User: What is the target, and where is the nanobody meant to sit?
Target sequence: MICIVQRVLEAHVSVGHEVVGRIGSGLVVLAAVQRRDTEADITWTAGKLTTLRIFPSADGQKNFDRDVKEIGGGILLVSNFTVAAATAKGRRPSLDNAADPAAGRVMFDKLLAAVAATGIPTATGRFGADMAVHLVNDGPVTMIVESPIRATAQET
Starting nanobody: QVQLQESGGGLVQAGGSLRLSCAVSGSSFSLTLTDWYRQAPGKQRELVASLTSDGSTDYADSVKGRFTITRDNAKNTVYLQMNSLKPEDTAVYYCHALVRLFTPGGLHRAYWGQGTQVTVSS

Predicted starting complex, target first:
Amino acid sequence: MICIVQRVLEAHVSVGHEVVGRIGSGLVVLAAVQRRDTEADITWTAGKLTTLRIFPSADGQKNFDRDVKEIGGGILLVSNFTVAAATAKGRRPSLDNAADPAAGRVMFDKLLAAVAATGIPTATGRFGADMAVHLVNDGPVTMIVESPIRATAQET
Amino acid sequence: QVQLQESGGGLVQAGGSLRLSCAVSGSSFSLTLTDWYRQAPGKQRELVASLTSDGSTDYADSVKGRFTITRDNAKNTVYLQMNSLKPEDTAVYYCHALVRLFTPGGLHRAYWGQGTQVTVSS
């Protein structure tokens, strides 16, 4: 599972003219479900997103000291399968690593559930819709969060 | 506030069937995801089945072809039909739901049921 994480002053997602999800300060997360993702990738990613220390200390002495929960912030979690695109070959992105839409939907909703379970204010877009993501990046601060590749049980 | 109540657990012989129900009660929400989990004694809680609001499903490999998750939108109830039950299916089964609250921000919350015991005798 691979995410682009942005620290924001505010953010929302619209579909057409309707705002479907909104936060104040916190994180925008553009998440891509990969074909080989499992429950372990969800657990790891939710834990990382909710504990990543990218907010300054309360006294301003440290730049990266507090997580989103410690600042009372929200998470806007947006499905963005093109984050999983391979671009190294040719001029067309390859989406071979992205999960199919049905499996991707289920895995994304599981990630959303895991993040929401922490009690952090959690909003989302509309899976599979044409979305406009509105944000004010605070910094800027942008990070790539990718779940570790784990050795699977031997495939025979 | 949203509450989940499981029912339909019990004792059944191997090869038998049970249908679990999860009634979701409360006001001012919609269901984004509903799941069934199970936990056998001494084991970690594991995902059994998932159902999205658009009808997409996922199943653990150990239950594929034997278990079916469904939803009755009129009753706000999620079902797990368990067929061809095996002794290794013995566990406490938990309903889990991700809901979207009808708030201006569209916030999501996750809820757990209390669990229902399923015991499969050999």
């Amino acid at each position: 599972m691979i995410c682009i994480v942005q620290r924001v002053l505010e953010a929302h997602v619209s579909v057409g003219h309707e705002v479907v999800g909104r936060i104040g300060s916190g994180l925008v997360v553009l998440a891509a479900v990969q074909r080989r993702d499992t429950e372990a990738d969800i657990t790891w990613t939710a834990g990382k997103l909710t504990t990543l220390r990218i907010f300054p200390s309360a006294d301003g002495q440290k730049n990266f000291d507090r997580d989103v929960k410690e600042i009372g912030g929200g998470i806007l979690l947006v499905s963005n399968f093109t984050v999983a695109a391979a671009t190294a070959k040719g001029r067309r992105p390859s989406l071979d690593n992205a999960a199919d839409p049905a499996a991707g939907r289920v895995m994304f909703d599981k990630l959303l559930a895991a993040v929401a379970a922490t009690g952090i204010p959690t909003a989302t877009g509309r899976f599979g819709a044409d979305m406009a993501v509105h944000l004010v990046n605070d910094g800027p601060v942008t990070m790539i969060v990718e779940s570790p590749i784990r050795a699977t049980a031997q495939e025979t | 506030q949203v509450q989940l109540q499981e029912s339909g657990g019990g004792l059944v012989q191997a090869g038998g069937s049970l249908r679990l129900s999860c009634a979701v009660s409360g006001s001012s929400f919609s269901l984004t995801l509903t799941d069934w989990y199970r936990q056998a004694p001494g084991k970690q809680r594991e995902l059994v089945a998932s159902l999205t609001s658009d009808g997409s499903t996922d199943y653990a490999d150990s239950v594929k072809g034997r278990f079916t998750i469904t939803r009755d939108n009129a009753k706000n109830t999620v079902y797990l039909q368990m067929n061809s039950l095996k002794p290794e299916d013995t566990a406490v089964y938990y309903c889990h739901a991700l809901v979207r609250l009808f708030t201006p921000g569209g916030l999501h919350r996750a809820y757990w049921g209390q669990g229902t015991q399923v015991t499969v005798s050999s």

Expert: The target is a D-aminoacyl-tRNA deacylase from Phycisphaerae. The site combines a helical face, spanning A102 to A117, with nearby E39, loop residue P121, and strand segments V20 to R22 and T122 to T124. Every structure and binding effect here is computed, not measured. Numbering runs sequentially along each chain, without an antibody scheme.

User: Suppose the nanobody takes D54N and G105E. Is that an upgrade?

Expert: Yes, a predicted upgrade. In CDR2, D54 forms a salt bridge with target R105, which neutral N54 only brushes. In CDR3, E105 keeps the glycine's backbone hydrogen bond to target R22. Binder L47 and D58 stop packing against target E39 and V106, respectively. These contacts don't explain the gain, and neither replacement can claim it alone. Both carry forward in the incumbent, the best design so far, on which each variant is built and judged.

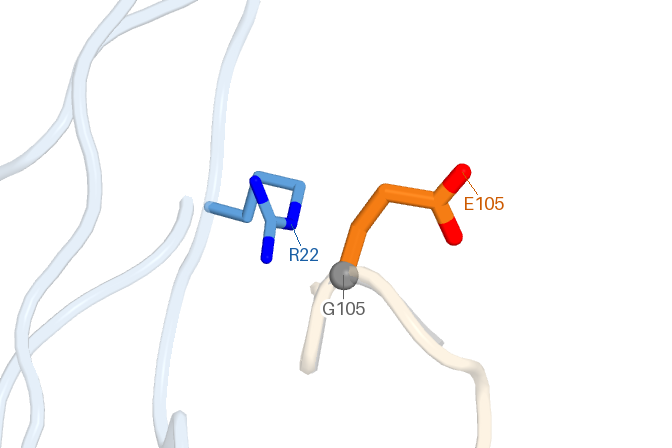
Binder G105E beside target R22, with the old side chain gray, the new one orange and the target blue. Throughout, dashed lines are the polar contacts of just the one model drawn; the description keeps to bonds found in a majority of the models.

User: Is T57D with G106M predicted to strengthen or weaken binding?

Expert: To weaken it greatly. CDR2 position 57 grazes target V106 either way. In CDR3, G106 lightly touches target V20, T122 and A123, whereas methionine rests against V20. The loop may need glycine's small size or flexibility, though the aspartate could also contribute.

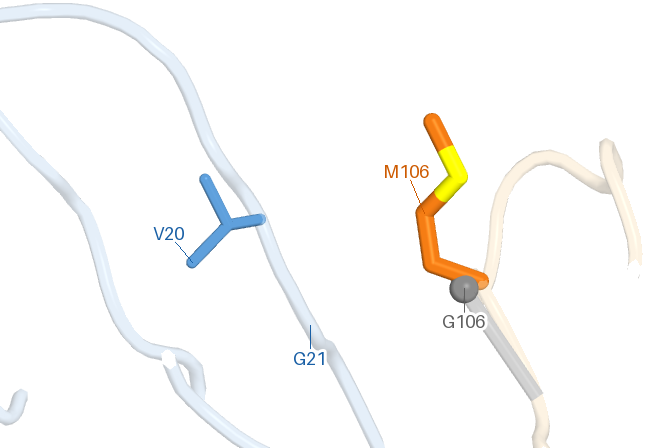
Binder G106M with target V20 and G21.

User: Label L107Y with R109E as gain, loss or neutral.

Expert: Neutral, by prediction, so the incumbent stays. In CDR3, L107 lies against target P121 and T122, and tyrosine against P121 and A123. Binder R109 skims target A116, I120 and P121, and glutamate only A116. Such marginal contact may be why a charge reversal is tolerated.

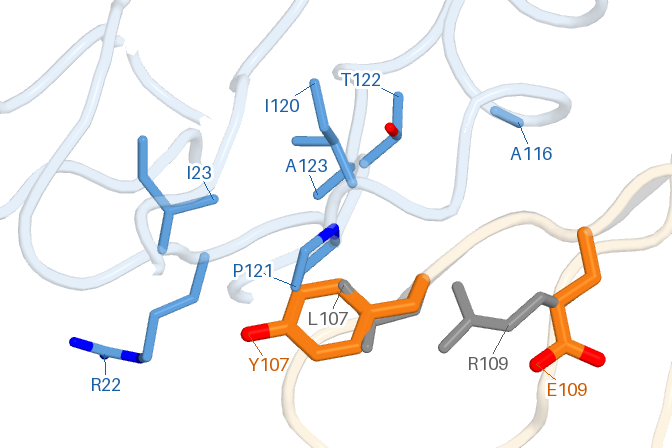
Binder L107Y and R109E near target A116 and I120 to A123.

User: Would L98H with G106L be an upgrade?

Expert: No, a large predicted downgrade. CDR3's L98 nestles against target L112 and A113, and G106 sits lightly by the strands, but the variant has no reliable placement. Polar histidine may suit that hydrophobic patch poorly, or leucine may crowd the loop.

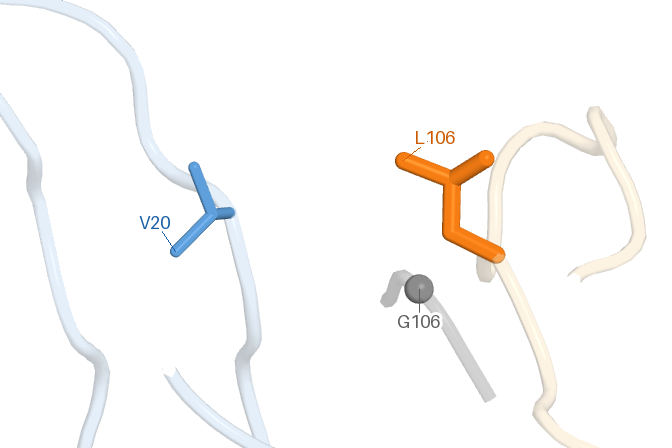
Binder G106L near target V20, overlaid on the incumbent's pose.

User: Should E105S strengthen or weaken binding?

Expert: It is predicted to weaken it sharply. Binder E105 bonds backbone to backbone with target R22; with serine, no dependable complex emerges. Serine could make that bond, as the original glycine does, so the contact leaves this unexplained.

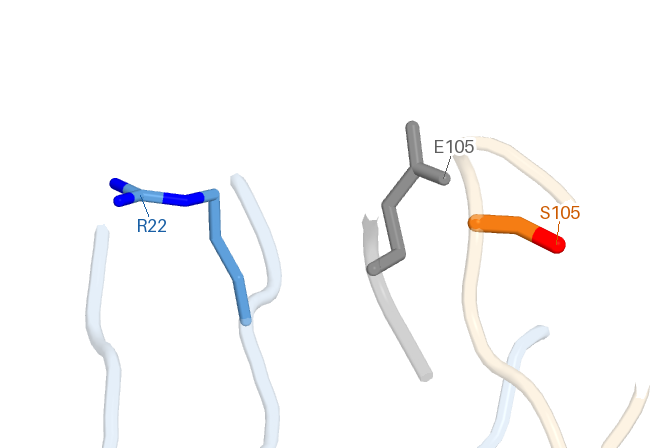
Binder E105S near target R22, overlaid on the incumbent's pose.

User: Is H108E a gain, a loss or neutral?

Expert: A large computed loss. CDR3's H108 packs against target L112 and T124 while its backbone hydrogen-bonds to that of T122. With glutamate, the docking becomes uncertain. The ring plausibly fills a space between helix and strand that suits a carboxylate poorly.

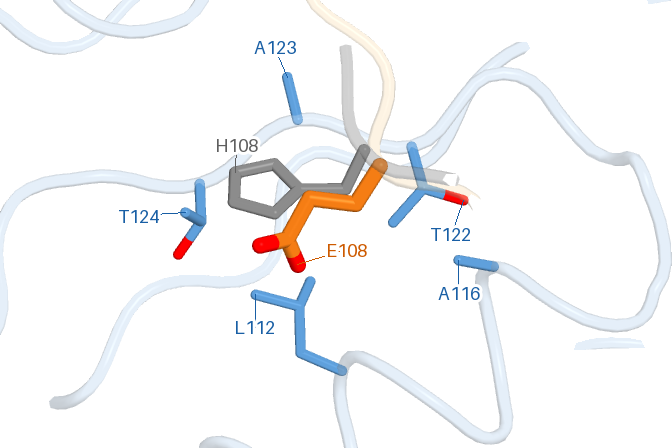
Binder H108E among target L112, T122 and T124, overlaid on the incumbent's pose.

User: Suppose L33N and L107M go in. An upgrade?

Expert: No, a steep predicted downgrade. CDR1's L33 leans on target D109 and K110, and binder L107 on P121 and T122; the variant cannot be placed with confidence. Since position 107 appears to accept tyrosine, losing the hydrophobic L33 is the likelier cause, though it isn't isolated.

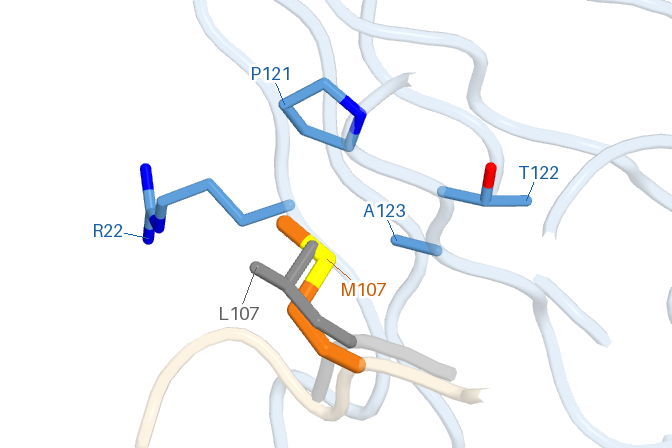
Binder L107M with target R22 and P121 to A123.

User: Does L98F with G106E strengthen or weaken predicted binding?

Expert: It weakens it greatly. Binder L98's fit against target L112 and A113, and G106's light strand contacts, give way to an unresolved arrangement. Both replacements add bulk, and one adds charge, where room may be scarce.

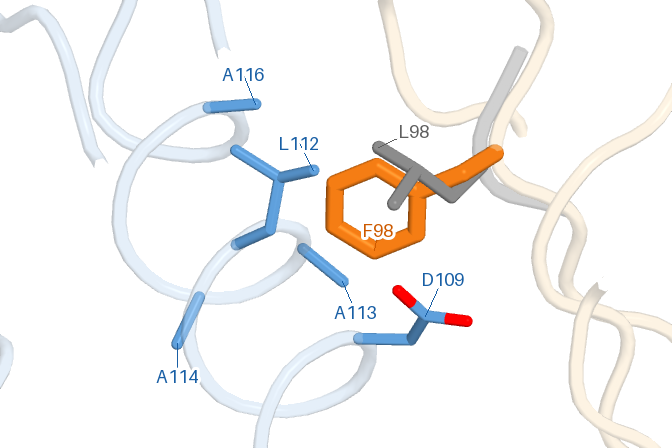
Binder L98F near target L112 and A113, overlaid on the incumbent's pose.

User: How would you label A110N?

Expert: A predicted gain. In CDR3, A110 rests on target A117, whereas asparagine hydrogen-bonds to the backbone of target A113. Binder S56 also picks up packing against target A102. The amide probably helps by reaching a polar group that a methyl cannot bond to. N110 joins N54 and E105 in the incumbent.

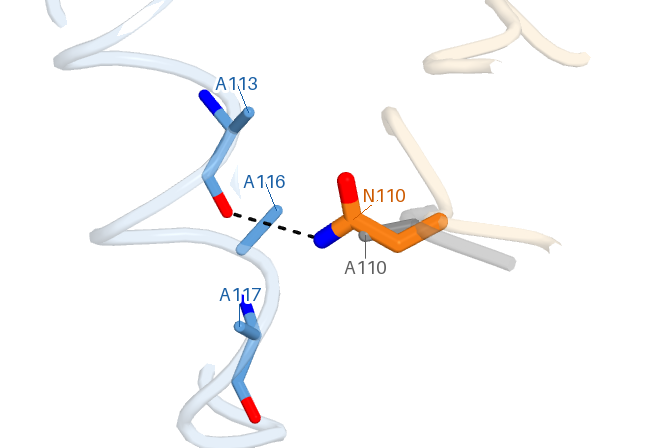
Binder A110N with target A113, A116 and A117.

User: Would swapping in T32L be an upgrade?

Expert: No, a large predicted downgrade. CDR1's T32 only grazes target D109 and L112. Leucine packs against D109, and binder H108 gains a hydrogen bond to target T122's backbone and contact with A123. The added contacts don't explain the drop, though covering a charged aspartate with leucine may be costly.

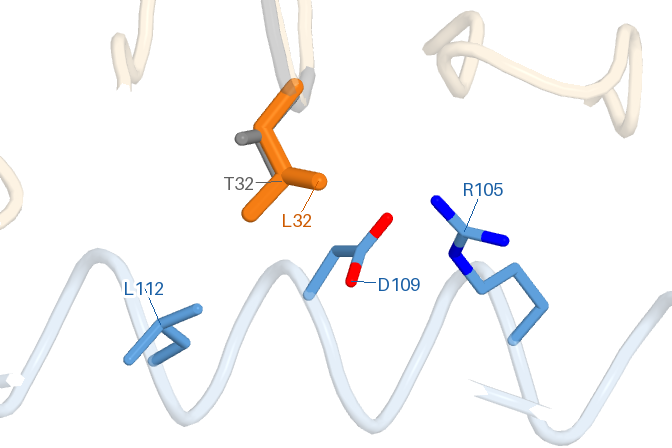
Binder T32L with target R105, D109 and L112.

User: Is L98W expected to strengthen or weaken binding?

Expert: To weaken it severely. Leucine fits against target L112 and A113, while tryptophan leaves no convincing pose. This lone replacement shows that position 98 matters. Together with the histidine and phenylalanine variants, it suggests that rigid rings fit this patch poorly.

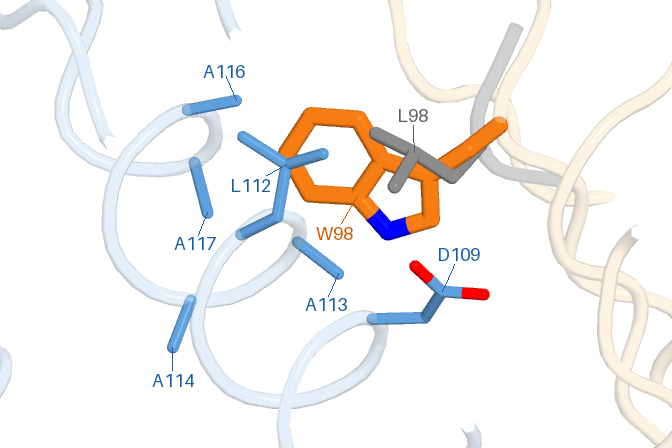
Binder L98W near target L112, A113 and A116, overlaid on the incumbent's pose.

User: Gain, loss or neutral for N54Q with R100V?

Expert: A large predicted loss. Binder N54 packs against target R105 in this incumbent, and glutamine adds a hydrogen bond there. However, CDR3's R100 hydrogen-bonds to target V20's backbone, while short, nonpolar valine makes no lasting contact. That missing link is the likelier cause, although the pair isn't separated.

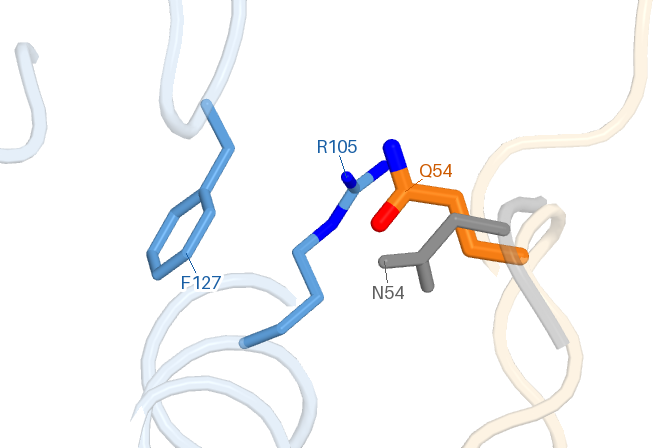
Binder N54Q with target R105 and F127.

User: Suppose P104N goes in. Is that an upgrade?

Expert: No, more of a wash in the prediction, and it isn't kept. Both residues merely brush target R22, so this CDR3 side chain probably contributes little.

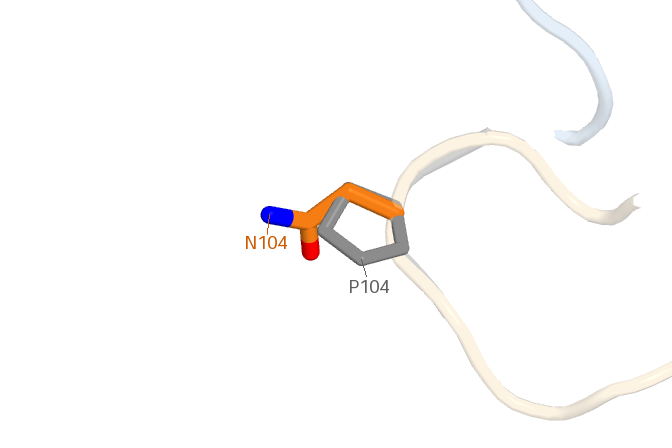
Binder P104N, with no target residue close enough to draw.

User: Should L33F strengthen or weaken binding?

Expert: It is predicted to weaken it greatly. Leucine lies against target D109 and K110, but with phenylalanine the nanobody's position is unsettled. Alongside the asparagine variant, this suggests that leucine's shape matters as well as its hydrophobicity.

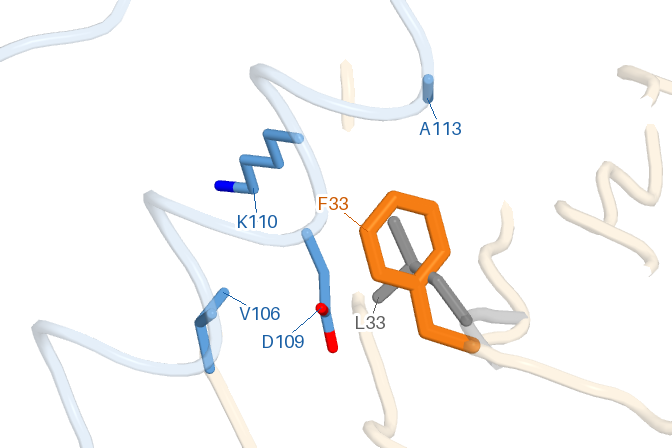
Binder L33F near target D109 and K110, overlaid on the incumbent's pose.

User: Which label fits G106D?

Expert: A large computed loss. Glycine skims target V20, T122 and A123, while aspartate yields no trustworthy complex. Here position 106 alone is responsible. Every variant giving it a side chain fares badly, consistent with tight space or a backbone shape that favors glycine.

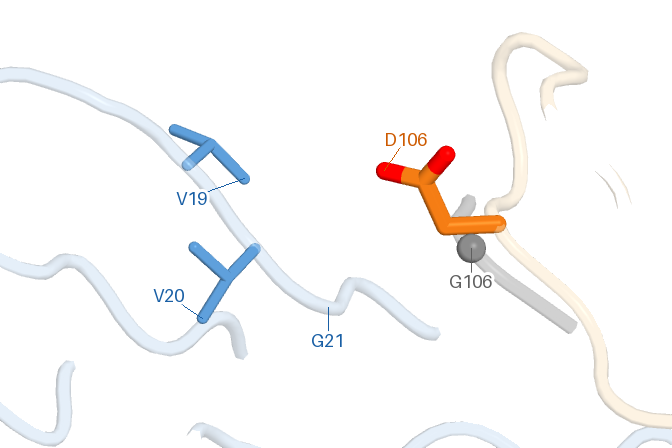
Binder G106D with target V19, V20 and G21.

User: Would S53W with G106F be an upgrade?

Expert: No, a major predicted downgrade. CDR2's S53 hydrogen-bonds to target R105, and binder G106 lies by the strands; with both aromatics, no clear pose emerges. Losing the serine hydroxyl may hurt, but replacing the glycine could suffice.

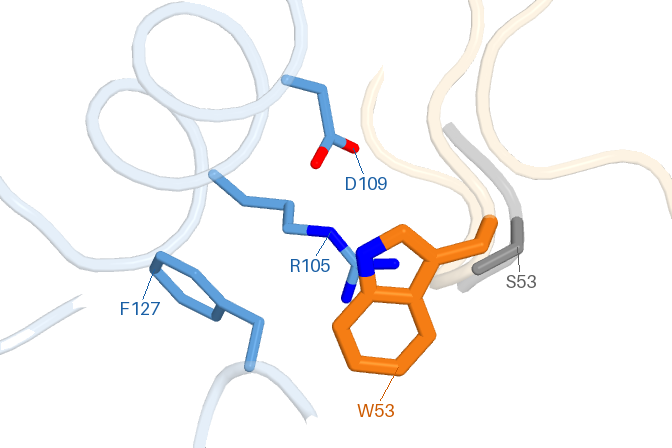
Binder S53W near target R105, D109 and F127, overlaid on the incumbent's pose.

User: Does S56P with L107F strengthen or weaken binding?

Expert: Neither; predicted binding stays about the same, and the incumbent stands. In CDR2, proline keeps serine's contact with target A102. Phenylalanine retains leucine's contacts with target P121 and T122 and adds A123, while binder N54 stops packing against target R105. Position 107 again seems to have room for a ring, without evident benefit.

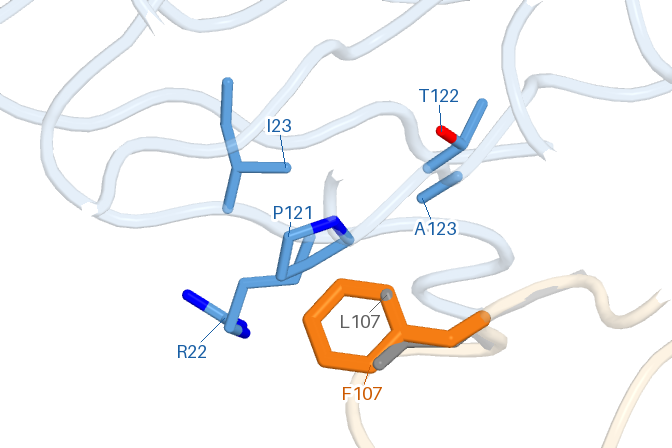
Binder L107F with target R22, I23 and P121 to A123.

User: Which design is best overall?

Expert: The one carrying D54N, G105E and A110N. It is predicted to bind far better than the start, with a confidently modelled interface.
Final sequence: QVQLQESGGGLVQAGGSLRLSCAVSGSSFSLTLTDWYRQAPGKQRELVASLTSNGSTDYADSVKGRFTITRDNAKNTVYLQMNSLKPEDTAVYYCHALVRLFTPEGLHRNYWGQGTQVTVSS

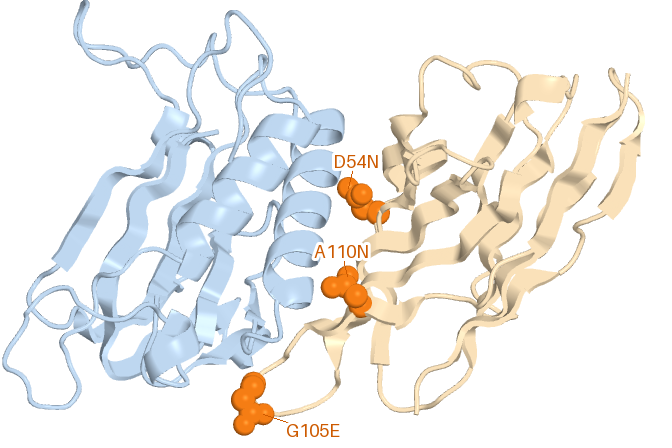
The final complex, with the target pale blue, the binder pale orange, and the D54N, G105E and A110N side chains as orange spheres.

User: What does this target want from a binder?

Expert: Along the target's helix, the predictions favor leucine at binder position 33 against D109 and K110, leucine at 98 against L112 and A113, and asparagine at 110 bonding to A113's backbone. CDR2 meets target R105 through small polar T52, S53 and N54, while binder D58 forms a salt bridge with target K110, despite lying near like-charged E39.

Along the strands, they favor hydrogen bonds to the target's backbone: binder R100 to V20, E105 to R22, and H108 to T122, with the histidine ring also packed. The benefit of E105 over glycine is seen only together with N54.

Binder positions 56, 104, 107 and 109 appear more permissive. The predictions argue against any side chain at 106, rings at 33 or 98, leucine at 32, serine at 105, glutamate at 108 and, probably, shortening R100.